The target is PqqD family protein, from Myxococcia: MSSLKQNSSVHFRNFDEHLILLDPNNALLHQLNEVGARIWELCDGQHTANEIANTLAQEYDVSVEQAREDLEQFTTQLKAKNLVTVGSSATT
The starting antibody, heavy then light variable domain, each numbered sequentially from its own first residue: VH: EVQLVESGGGLMRPGGSLKLSCAASGFKFSKYSMSWVRQTPEKRLEWVAYIDQNGYLMYYADTEKGRFTISRDNAKNTLYLQLSSLKIEDTAMYYCVREDEDEGLFDYWGQGTSVTVSS VL: DIKMTQSPSSMYASLGERVTFTCKASQDNVKGVSWFQQRPGKSPKTLIYRTSNLFDGVPSRFSGSGSGQDYSLTISSLEYEDMGVYFCLQLYDLPATFGGGTKLELK

Modelled complex:
Amino acid sequence: MSSLKQNSSVHFRNFDEHLILLDPNNALLHQLNEVGARIWELCDGQHTANEIANTLAQEYDVSVEQAREDLEQFTTQLKAKNLVTVGSSATT
Amino acid sequence: EVQLVESGGGLMRPGGSLKLSCAASGFKFSKYSMSWVRQTPEKRLEWVAYIDQNGYLMYYADTEKGRFTISRDNAKNTLYLQLSSLKIEDTAMYYCVREDEDEGLFDYWGQGTSVTVSS
Amino acid sequence: DIKMTQSPSSMYASLGERVTFTCKASQDNVKGVSWFQQRPGKSPKTLIYRTSNLFDGVPSRFSGSGSGQDYSLTISSLEYEDMGVYFCLQLYDLPATFGGGTKLELK
């Protein structure tokens, strides 16, 4: 299973042109720009990484290969910060 | 060779604003996360802010909460730090630093740009 | 936050001496320490990462060791160009934190 899902302990709110993530278990506030926020939204446990990349390629008019590469770099950071989970989702 | 050149520092009054720049060359800028680190007059080093490779994710030191904004323009190979609501304790040399995420290190440092805040 | 303590703030040594710098973490969940050199009037330069790995271009007279809360940097035989301030850093438990530095001066 390669779906990405927001960590349920993370709260989020929009401020200006950024999305702010607050994790009660992590003292640091994380700030996402517009593209980062869109990827976060798509990390709902319903999409594979490939499906997210295809969506980004269409929405931002870039190649699927470029979208996949950018997605992998970004989601690696989200996993390292414990903001998303992979393969641990029990729901669809 | 990796080069990081900061600019935009100066003398400011408390409450003022200033935007720092860091010009990067000699490497593929868009493949690296970047940070700002500052050195106080007492020579203490303090991490300030982080931005990922595409500018999608940023995080900041608690002491600068809400006052600083890190950004990057990968087309211009430039990292930025917007300083706002400046305080005297923000007086420091500000360094642009490249991160090697795979090895977990700050590998290259710029020469720094000086910010002085005094009344 | 993990506090990194370096003491003393300065030390003196002669050319050719073995010099050891120490750095103590406030908690033992630090997973490794980096070391930096700042020569007079220059920006910091990376020496060691993940406790014992020598960064490219750094002379082999530098070495690092440690575990848990106690870390050290050693210069096996001091050379004139080694004069400056040495800092330790932990980068694994956010936020990243630096030690206060130890200034190395020649006798």
Every structure and every verdict on binding below is computed, a prediction read from a modelled interface and not a laboratory measurement.

The first mutant carries one swap in CDR-H2, heavy D52→K. It is predicted to improve binding, and it becomes the parent. Heavy D52 makes only marginal contact with the target's F74 and Q77, whereas heavy K52 packs against Q77. Nearby, heavy Y56 gains a hydrogen bond to the target's D70, while heavy Y50 loses one to Q77. A likely reason is charge: a positive side chain suits a surface containing the acidic D70 better than a negative one, though no direct salt bridge appears.

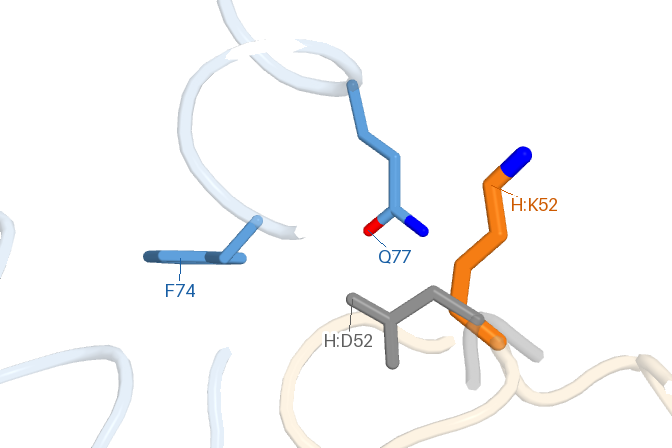
Heavy D52→K beside target residues F74 and Q77, with the old side chain in gray, the new one in orange and the target in blue. Dashes in these pictures mark polar contacts in a single prediction; a bond that most other predictions lack is treated as absent in the text.

The next swap is heavy M58→F, also in CDR-H2. Predicted binding is far weaker, so the parent stays. In the parent, heavy M58 pairs backbone to backbone with the target's Q31, and its side chain lies against Q31, L32 and N33. With phenylalanine the model finds no pose it can trust, so there are no new contacts to read. Perhaps the stiffer ring adapts less easily to this strand than methionine's flexible chain.

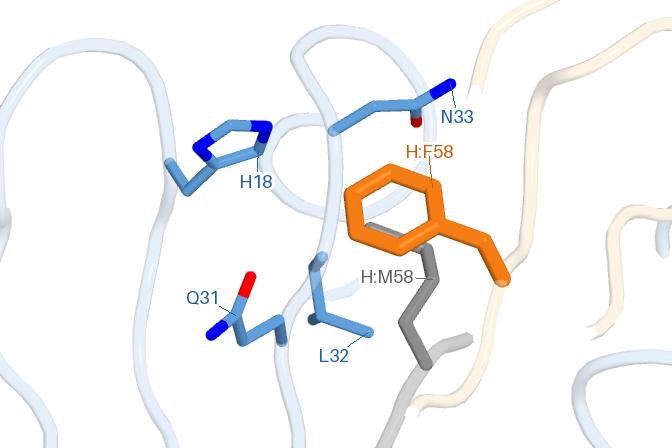
Heavy M58→F near target residues H18, Q31, L32 and N33.

Heavy Y56→K comes next, and it is predicted to impair binding severely; the parent is unchanged. Heavy Y56 is a hub: its backbone pairs with the target's N33, its side chain hydrogen-bonds to D70, and it packs against N33, V35, I39, D70 and F74. The lysine mutant has no reliable pose. Lysine could in principle attract D70, but it has no aromatic ring to set against V35, I39 and F74, which is the probable cost.

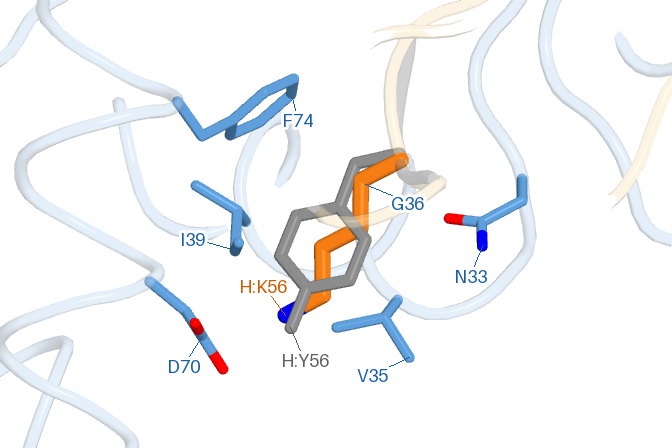
Heavy Y56→K, laid onto the earlier design's pose, with target residues N33, V35, G36, I39, D70 and F74.

At the same position, heavy Y56→N has much lower predicted affinity, and the parent holds. Asparagine is polar and could still hydrogen-bond, but it is small and lacks the ring. The model again fails to place the binder with confidence, which fits the idea that the aromatic surface matters here as well as the polar group.

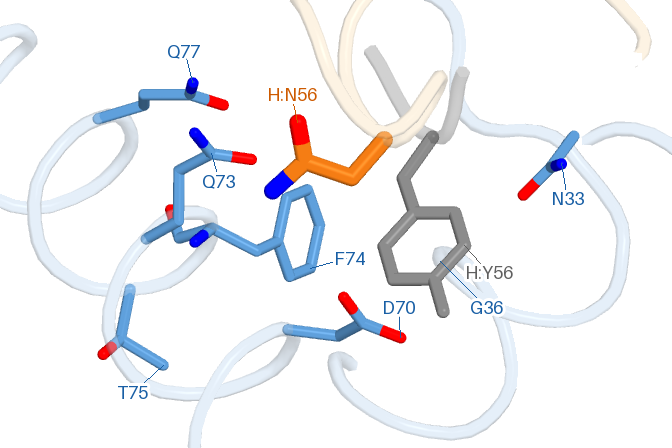
Heavy Y56→N, laid onto the earlier design's pose, with target residues including N33, G36, D70, F74 and Q77.

Three swaps arrive together in the next mutant: heavy G55→S, heavy Y56→R and light L94→I. The set is predicted to be very harmful and is dropped. In the parent, the backbone of heavy G55 hydrogen-bonds to the target's N33, heavy Y56 fills its hub role, and light L94, in CDR-L3, packs on L28. None of the replacements has a dependable pose. Losing the tyrosine ring may contribute, but this mutant cannot divide the blame.

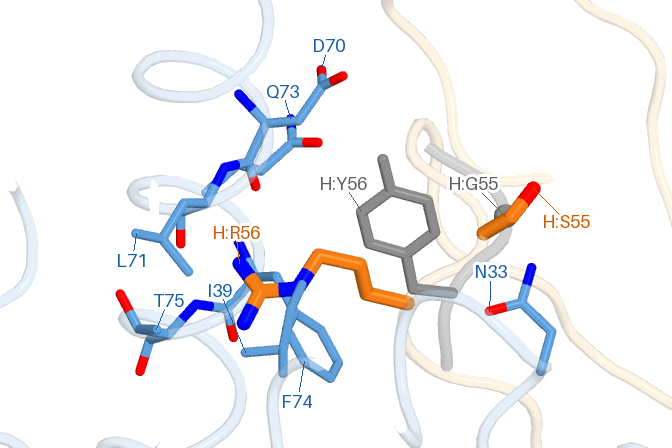
Heavy Y56→R and heavy G55→S, laid onto the earlier design's pose, with target residues including N33, I39, D70 and F74.

Heavy Y56→A cuts the side chain back to a methyl group. Predicted binding is far weaker, and the parent remains. Alanine removes both the ring and the hydroxyl while adding no charge. That the predicted loss is still large suggests the missing tyrosine contacts are themselves costly, although without a trustworthy pose this stays an inference.

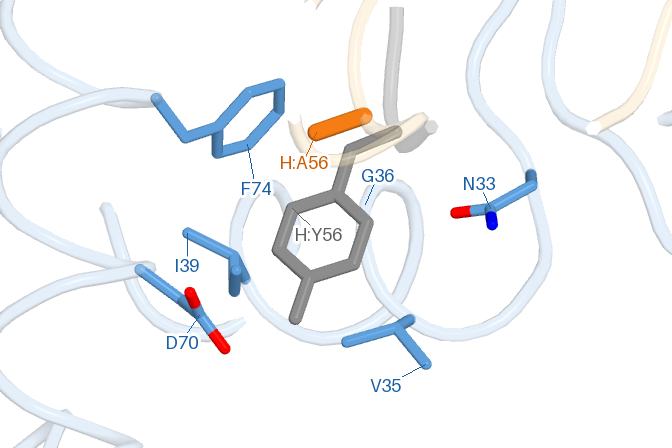
Heavy Y56→A, laid onto the earlier design's pose, with target residues N33, V35, G36, I39, D70 and F74.

Further along the same loop, heavy Y59→D is predicted to impair binding strongly, so it is not kept. Heavy Y59 hydrogen-bonds to the target's H30 and packs against it. Aspartate is short and charged, with no ring to cover the histidine, and that probably hurts. The mutant's own contacts cannot be read, as its modelled pose is uncertain.

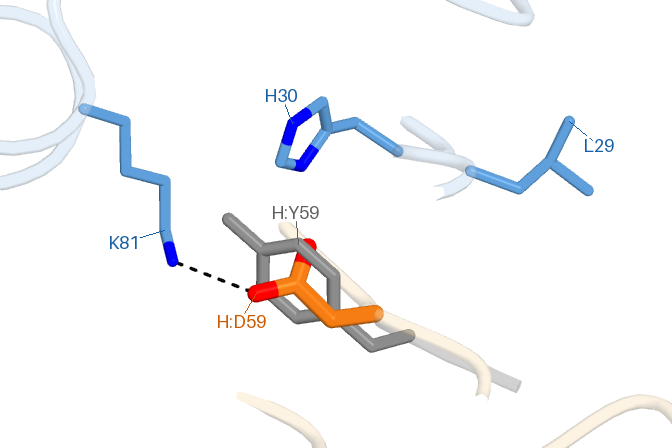
Heavy Y59→D near target residues L29, H30 and K81.

Another triple follows: heavy Y56→R, heavy Y59→D and light P95→I. Predicted affinity is plainly lower, and the parent stands. Here the binder settles in a different pose. Heavy R56 packs on the target's E41 but sits near R38, a like charge; heavy D59 hydrogen-bonds to H11 and to the backbone of F12; light I95 packs on H11, where light P95 had only slight contact with L28. The new contacts evidently do not make up for the old arrangement, and no single swap can be held responsible.

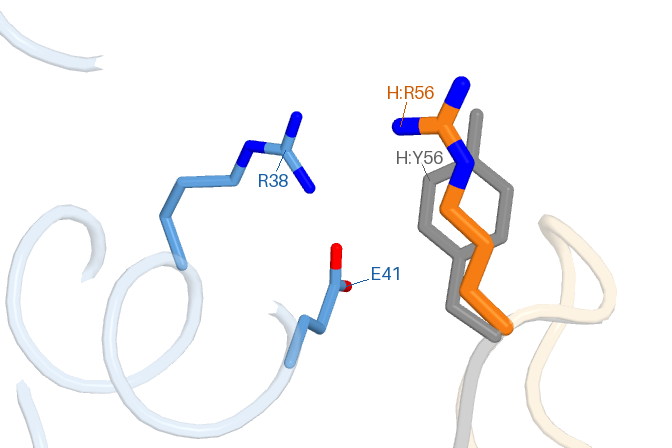
Heavy Y56→R near target residues R38 and E41, with the old binder laid onto the new pose.

Back at position 58, heavy M58→W carries the largest side chain of all. It is predicted to be very harmful, and the parent is retained. Methionine's packing against the target's Q31, L32 and N33 is replaced by no confident arrangement. As with phenylalanine, a bulky, rigid aromatic seems a poor substitute for a slim, flexible chain.

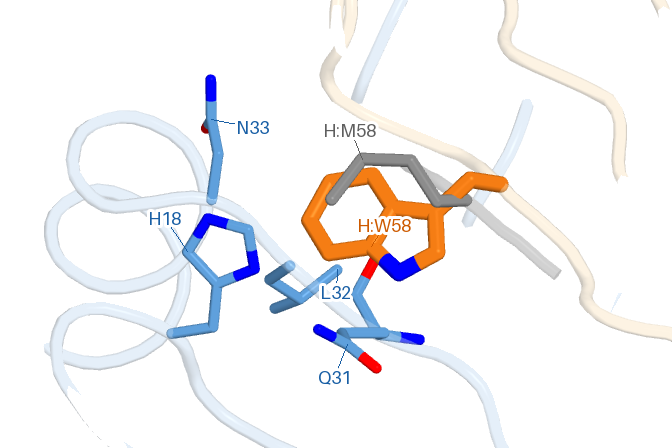
Heavy M58→W, laid onto the earlier design's pose, with target residues H18, Q31, L32 and N33.

Heavy M58→V goes the other way, to a smaller hydrophobic residue. Predicted binding is again much weaker, with no change of parent. Valine keeps the greasy character but is short and branched, so it probably cannot reach along Q31, L32 and N33 as methionine does. The pose is too uncertain to confirm this.

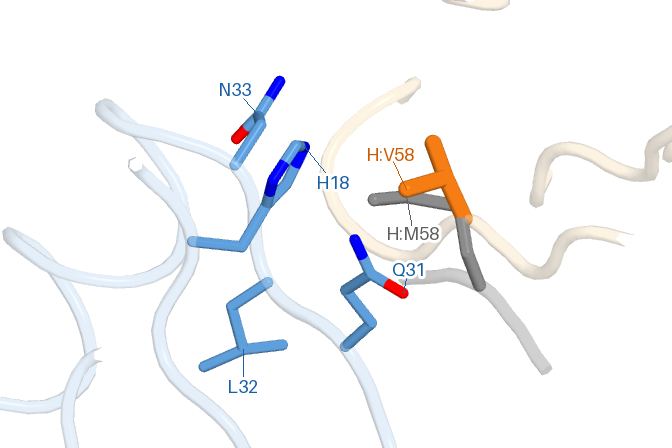
Heavy M58→V near target residues H18, Q31, L32 and N33.

On the light chain, L94→E is predicted to improve binding, and this mutant is the new parent. Light L94 packs on the target's L28. Light E94 keeps that contact and adds a salt bridge to K81. The simplest reading is charge pairing: a negative side chain answers a lysine that leucine leaves unpaired.

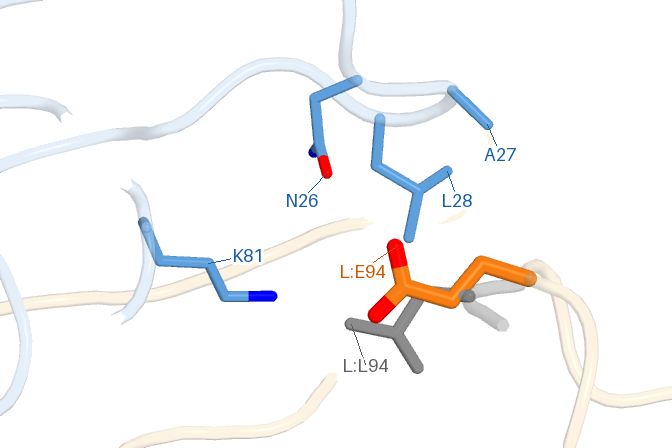
Light L94→E near target residues N26, A27, L28 and K81.

The next mutant combines heavy N54→D, heavy L57→M and heavy Y59→Q. It is predicted to be very harmful, so the parent is kept. In that parent, the side chain of heavy N54 hydrogen-bonds to the backbone of the target's D70, heavy L57 packs on H30 and L32, and heavy Y59 packs on L28, L29 and H30 while hydrogen-bonding to H30. No replacement has a confident pose. An extra acid near D70 and a lost ring at 59 are both plausible problems, but the swaps are not separated.

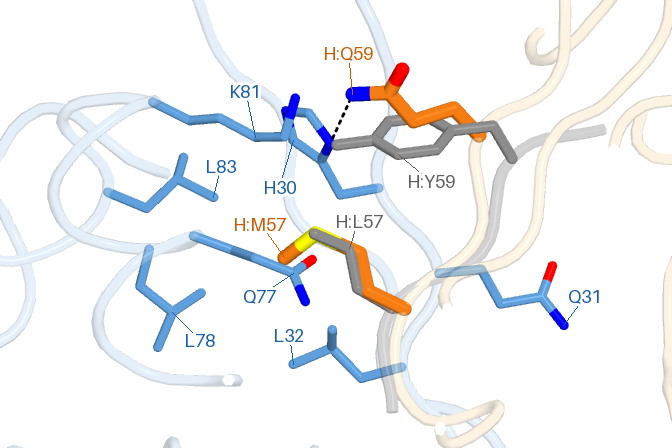
Heavy L57→M and heavy Y59→Q near target residues including H30, L32, L78 and K81.

Heavy M58→W returns, now in the parent carrying light E94. Predicted affinity is once more far lower, and the parent stays. Heavy M58 here packs on the target's H18 and N33 and keeps its backbone pairing with Q31; the tryptophan version has no reliable pose. The light-chain change does not rescue the swap.

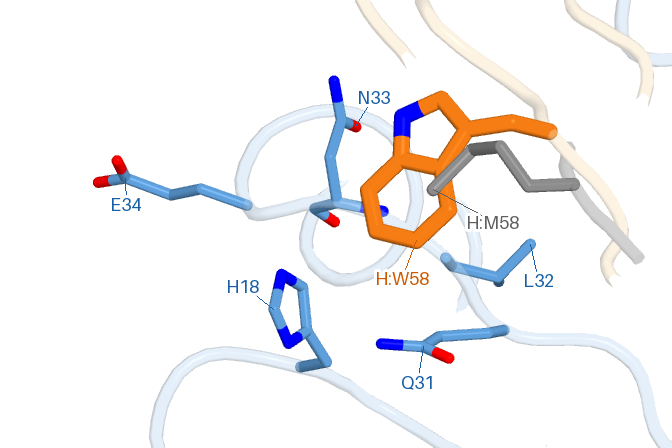
Heavy M58→W near target residues H18, Q31, L32, N33 and E34.

Three CDR-H2 swaps come together next: heavy Y50→N, heavy G55→S and heavy L57→Y. The mutant is predicted to improve binding and becomes the parent. Position 50 has no steady target contact before or after, and the backbone of heavy S55 keeps the hydrogen bond to N33. The visible change is heavy Y57, which hydrogen-bonds to H30 and packs on H30, L32, F74, Q77, L78, K81 and L83, where leucine reached only H30 and L32. Heavy Y60 also gains backbone pairing with L29, while heavy N54 loses its bond to D70. The larger aromatic contact is a likely contributor, but the three swaps are not tested apart.

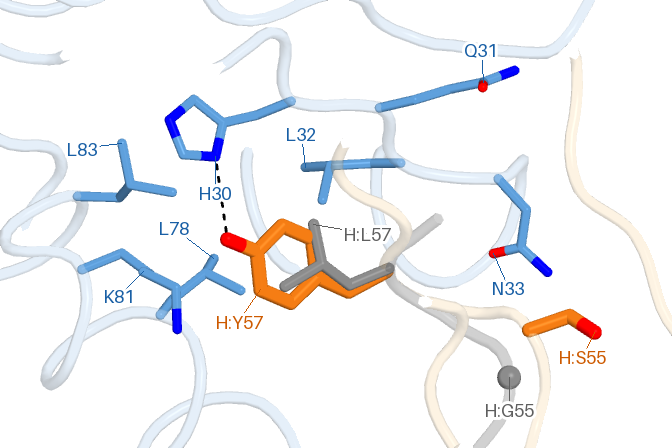
Heavy L57→Y and heavy G55→S near target residues including H30, L32, N33, L78 and K81.

Heavy M58→I is predicted to weaken binding, plainly, and is not carried forward. The backbone pairing with the target's Q31 survives, but the side-chain packing on Q31 and L32 disappears, and heavy Y60 loses its hydrogen bond to Q31. Isoleucine is as hydrophobic as needed, so its branched, less flexible shape is the likelier fault.

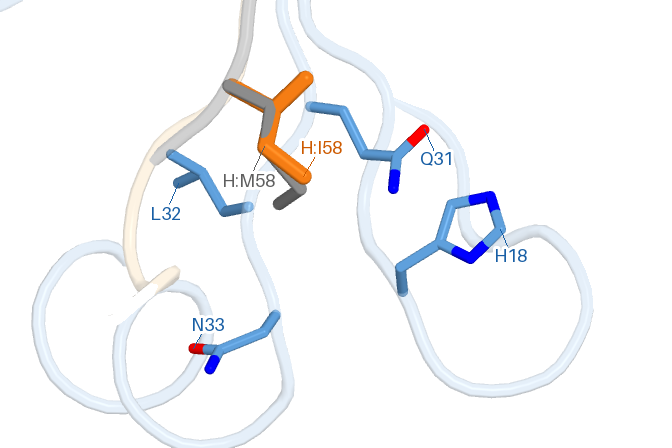
Heavy M58→I near target residues H18, Q31, L32 and N33.

Heavy Y57→D puts an acid where the parent has a tyrosine. It is predicted to be very harmful, and the parent holds. Heavy D57 touches only H30 and F74, losing the hydrogen bond to H30 and the packing on L32, Q77, L78, K81 and L83. Heavy N54 regains its bond to the backbone of D70, but that does not compensate. A small charged group probably suits this largely hydrophobic patch badly.

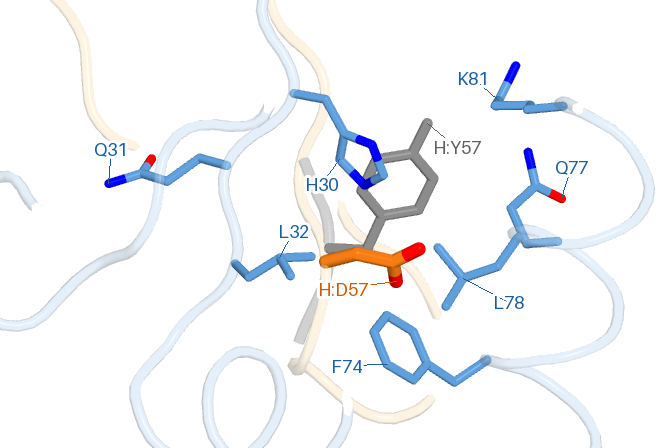
Heavy Y57→D near target residues including H30, L32, F74, L78 and K81.

The next mutant joins heavy S55→K, heavy Y56→R and heavy Y59→F. Predicted binding is far weaker, leaving the parent in place. Before the swaps, the backbone at 55 and 56 bonds to N33, heavy Y56 packs on V35, I39, D70 and F74, and heavy Y59 packs on L28 and K81. Afterwards no pose is dependable. Removing the ring at 56 is a reasonable suspect, but the combination proves nothing about any one swap.

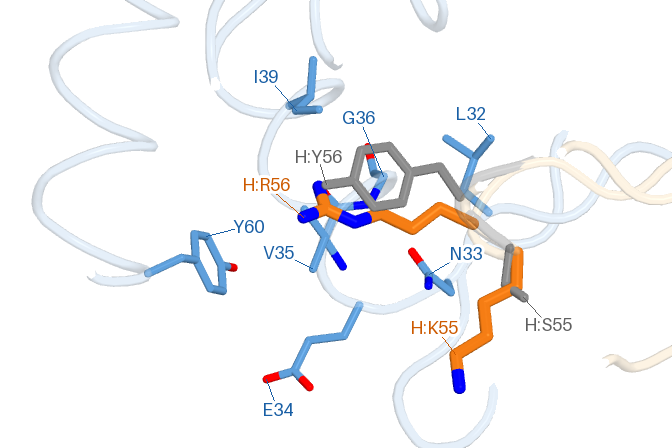
Heavy Y56→R and heavy S55→K, laid onto the earlier design's pose, with target residues including N33, V35, G36 and I39.

Heavy M58→W is modelled in the current parent too. It is predicted to impair binding, plainly, and the parent remains. This time the pose is readable: heavy W58 keeps the backbone pairing with Q31, adds a hydrogen bond to it, and packs on H18, Q31, L32 and N33. Heavy Y60 loses its bond to Q31. On balance the contacts look richer, so they do not explain the weaker prediction.

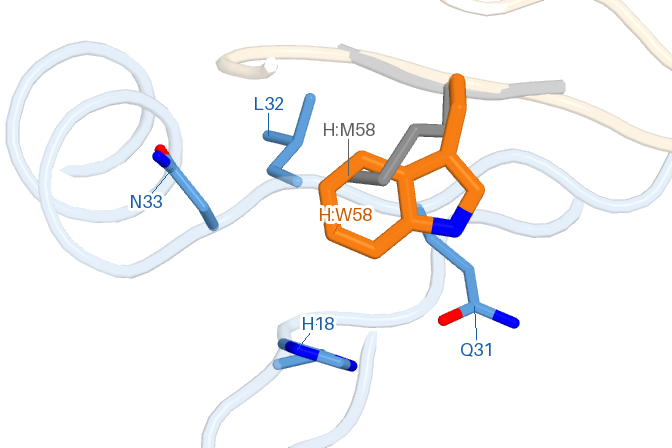
Heavy M58→W near target residues H18, Q31, L32 and N33.

The overall best is therefore the mutant that brought in heavy N50, S55 and Y57 on top of heavy K52 and light E94. Its predicted binding is far stronger than that of the starting antibody: VH: EVQLVESGGGLMRPGGSLKLSCAASGFKFSKYSMSWVRQTPEKRLEWVANIKQNSYYMYYADTEKGRFTISRDNAKNTLYLQLSSLKIEDTAMYYCVREDEDEGLFDYWGQGTSVTVSS VL: DIKMTQSPSSMYASLGERVTFTCKASQDNVKGVSWFQQRPGKSPKTLIYRTSNLFDGVPSRFSGSGSGQDYSLTISSLEYEDMGVYFCLQLYDEPATFGGGTKLELK

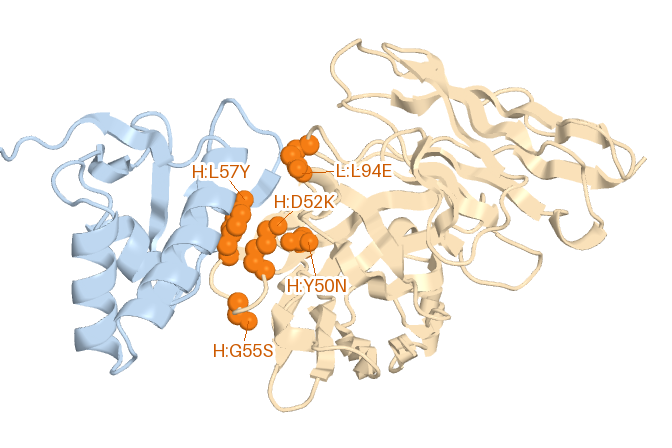
The whole final complex, target in pale blue and binder in pale orange, with the side chains that differ from the start as orange spheres.

What this target wants, as far as the predictions show, is a CDR-H2 laid along its strand and the neighboring helices. Backbone pairing from heavy 56, 58, 60 and 62 to the target's N33, Q31, L29 and A27 forms the frame, with the backbone of heavy 55 also bonding to N33.

On that frame, the predictions favor tyrosine at heavy 56, against V35, I39, D70 and F74; lysine, asparagine and alanine each fail there alone, while arginine appears only in combinations. They favor methionine at heavy 58, since phenylalanine, tryptophan, valine and isoleucine all do worse. At heavy 59 they favor tyrosine over aspartate; glutamine and phenylalanine remain unresolved because they came with other swaps. At heavy 57 a broad aromatic is clearly preferred to aspartate, and probably to leucine, though that gain was shared.

Charge helps at the edges: lysine rather than aspartate at heavy 52, and glutamate at light 94 to meet K81. Heavy 55 accepts glycine or serine. The main things to avoid are small or charged replacements for the tyrosines at 56, 57 and 59, and stiff or branched ones for the methionine at 58. A fuller set of contacts is no guarantee, as the last tryptophan shows.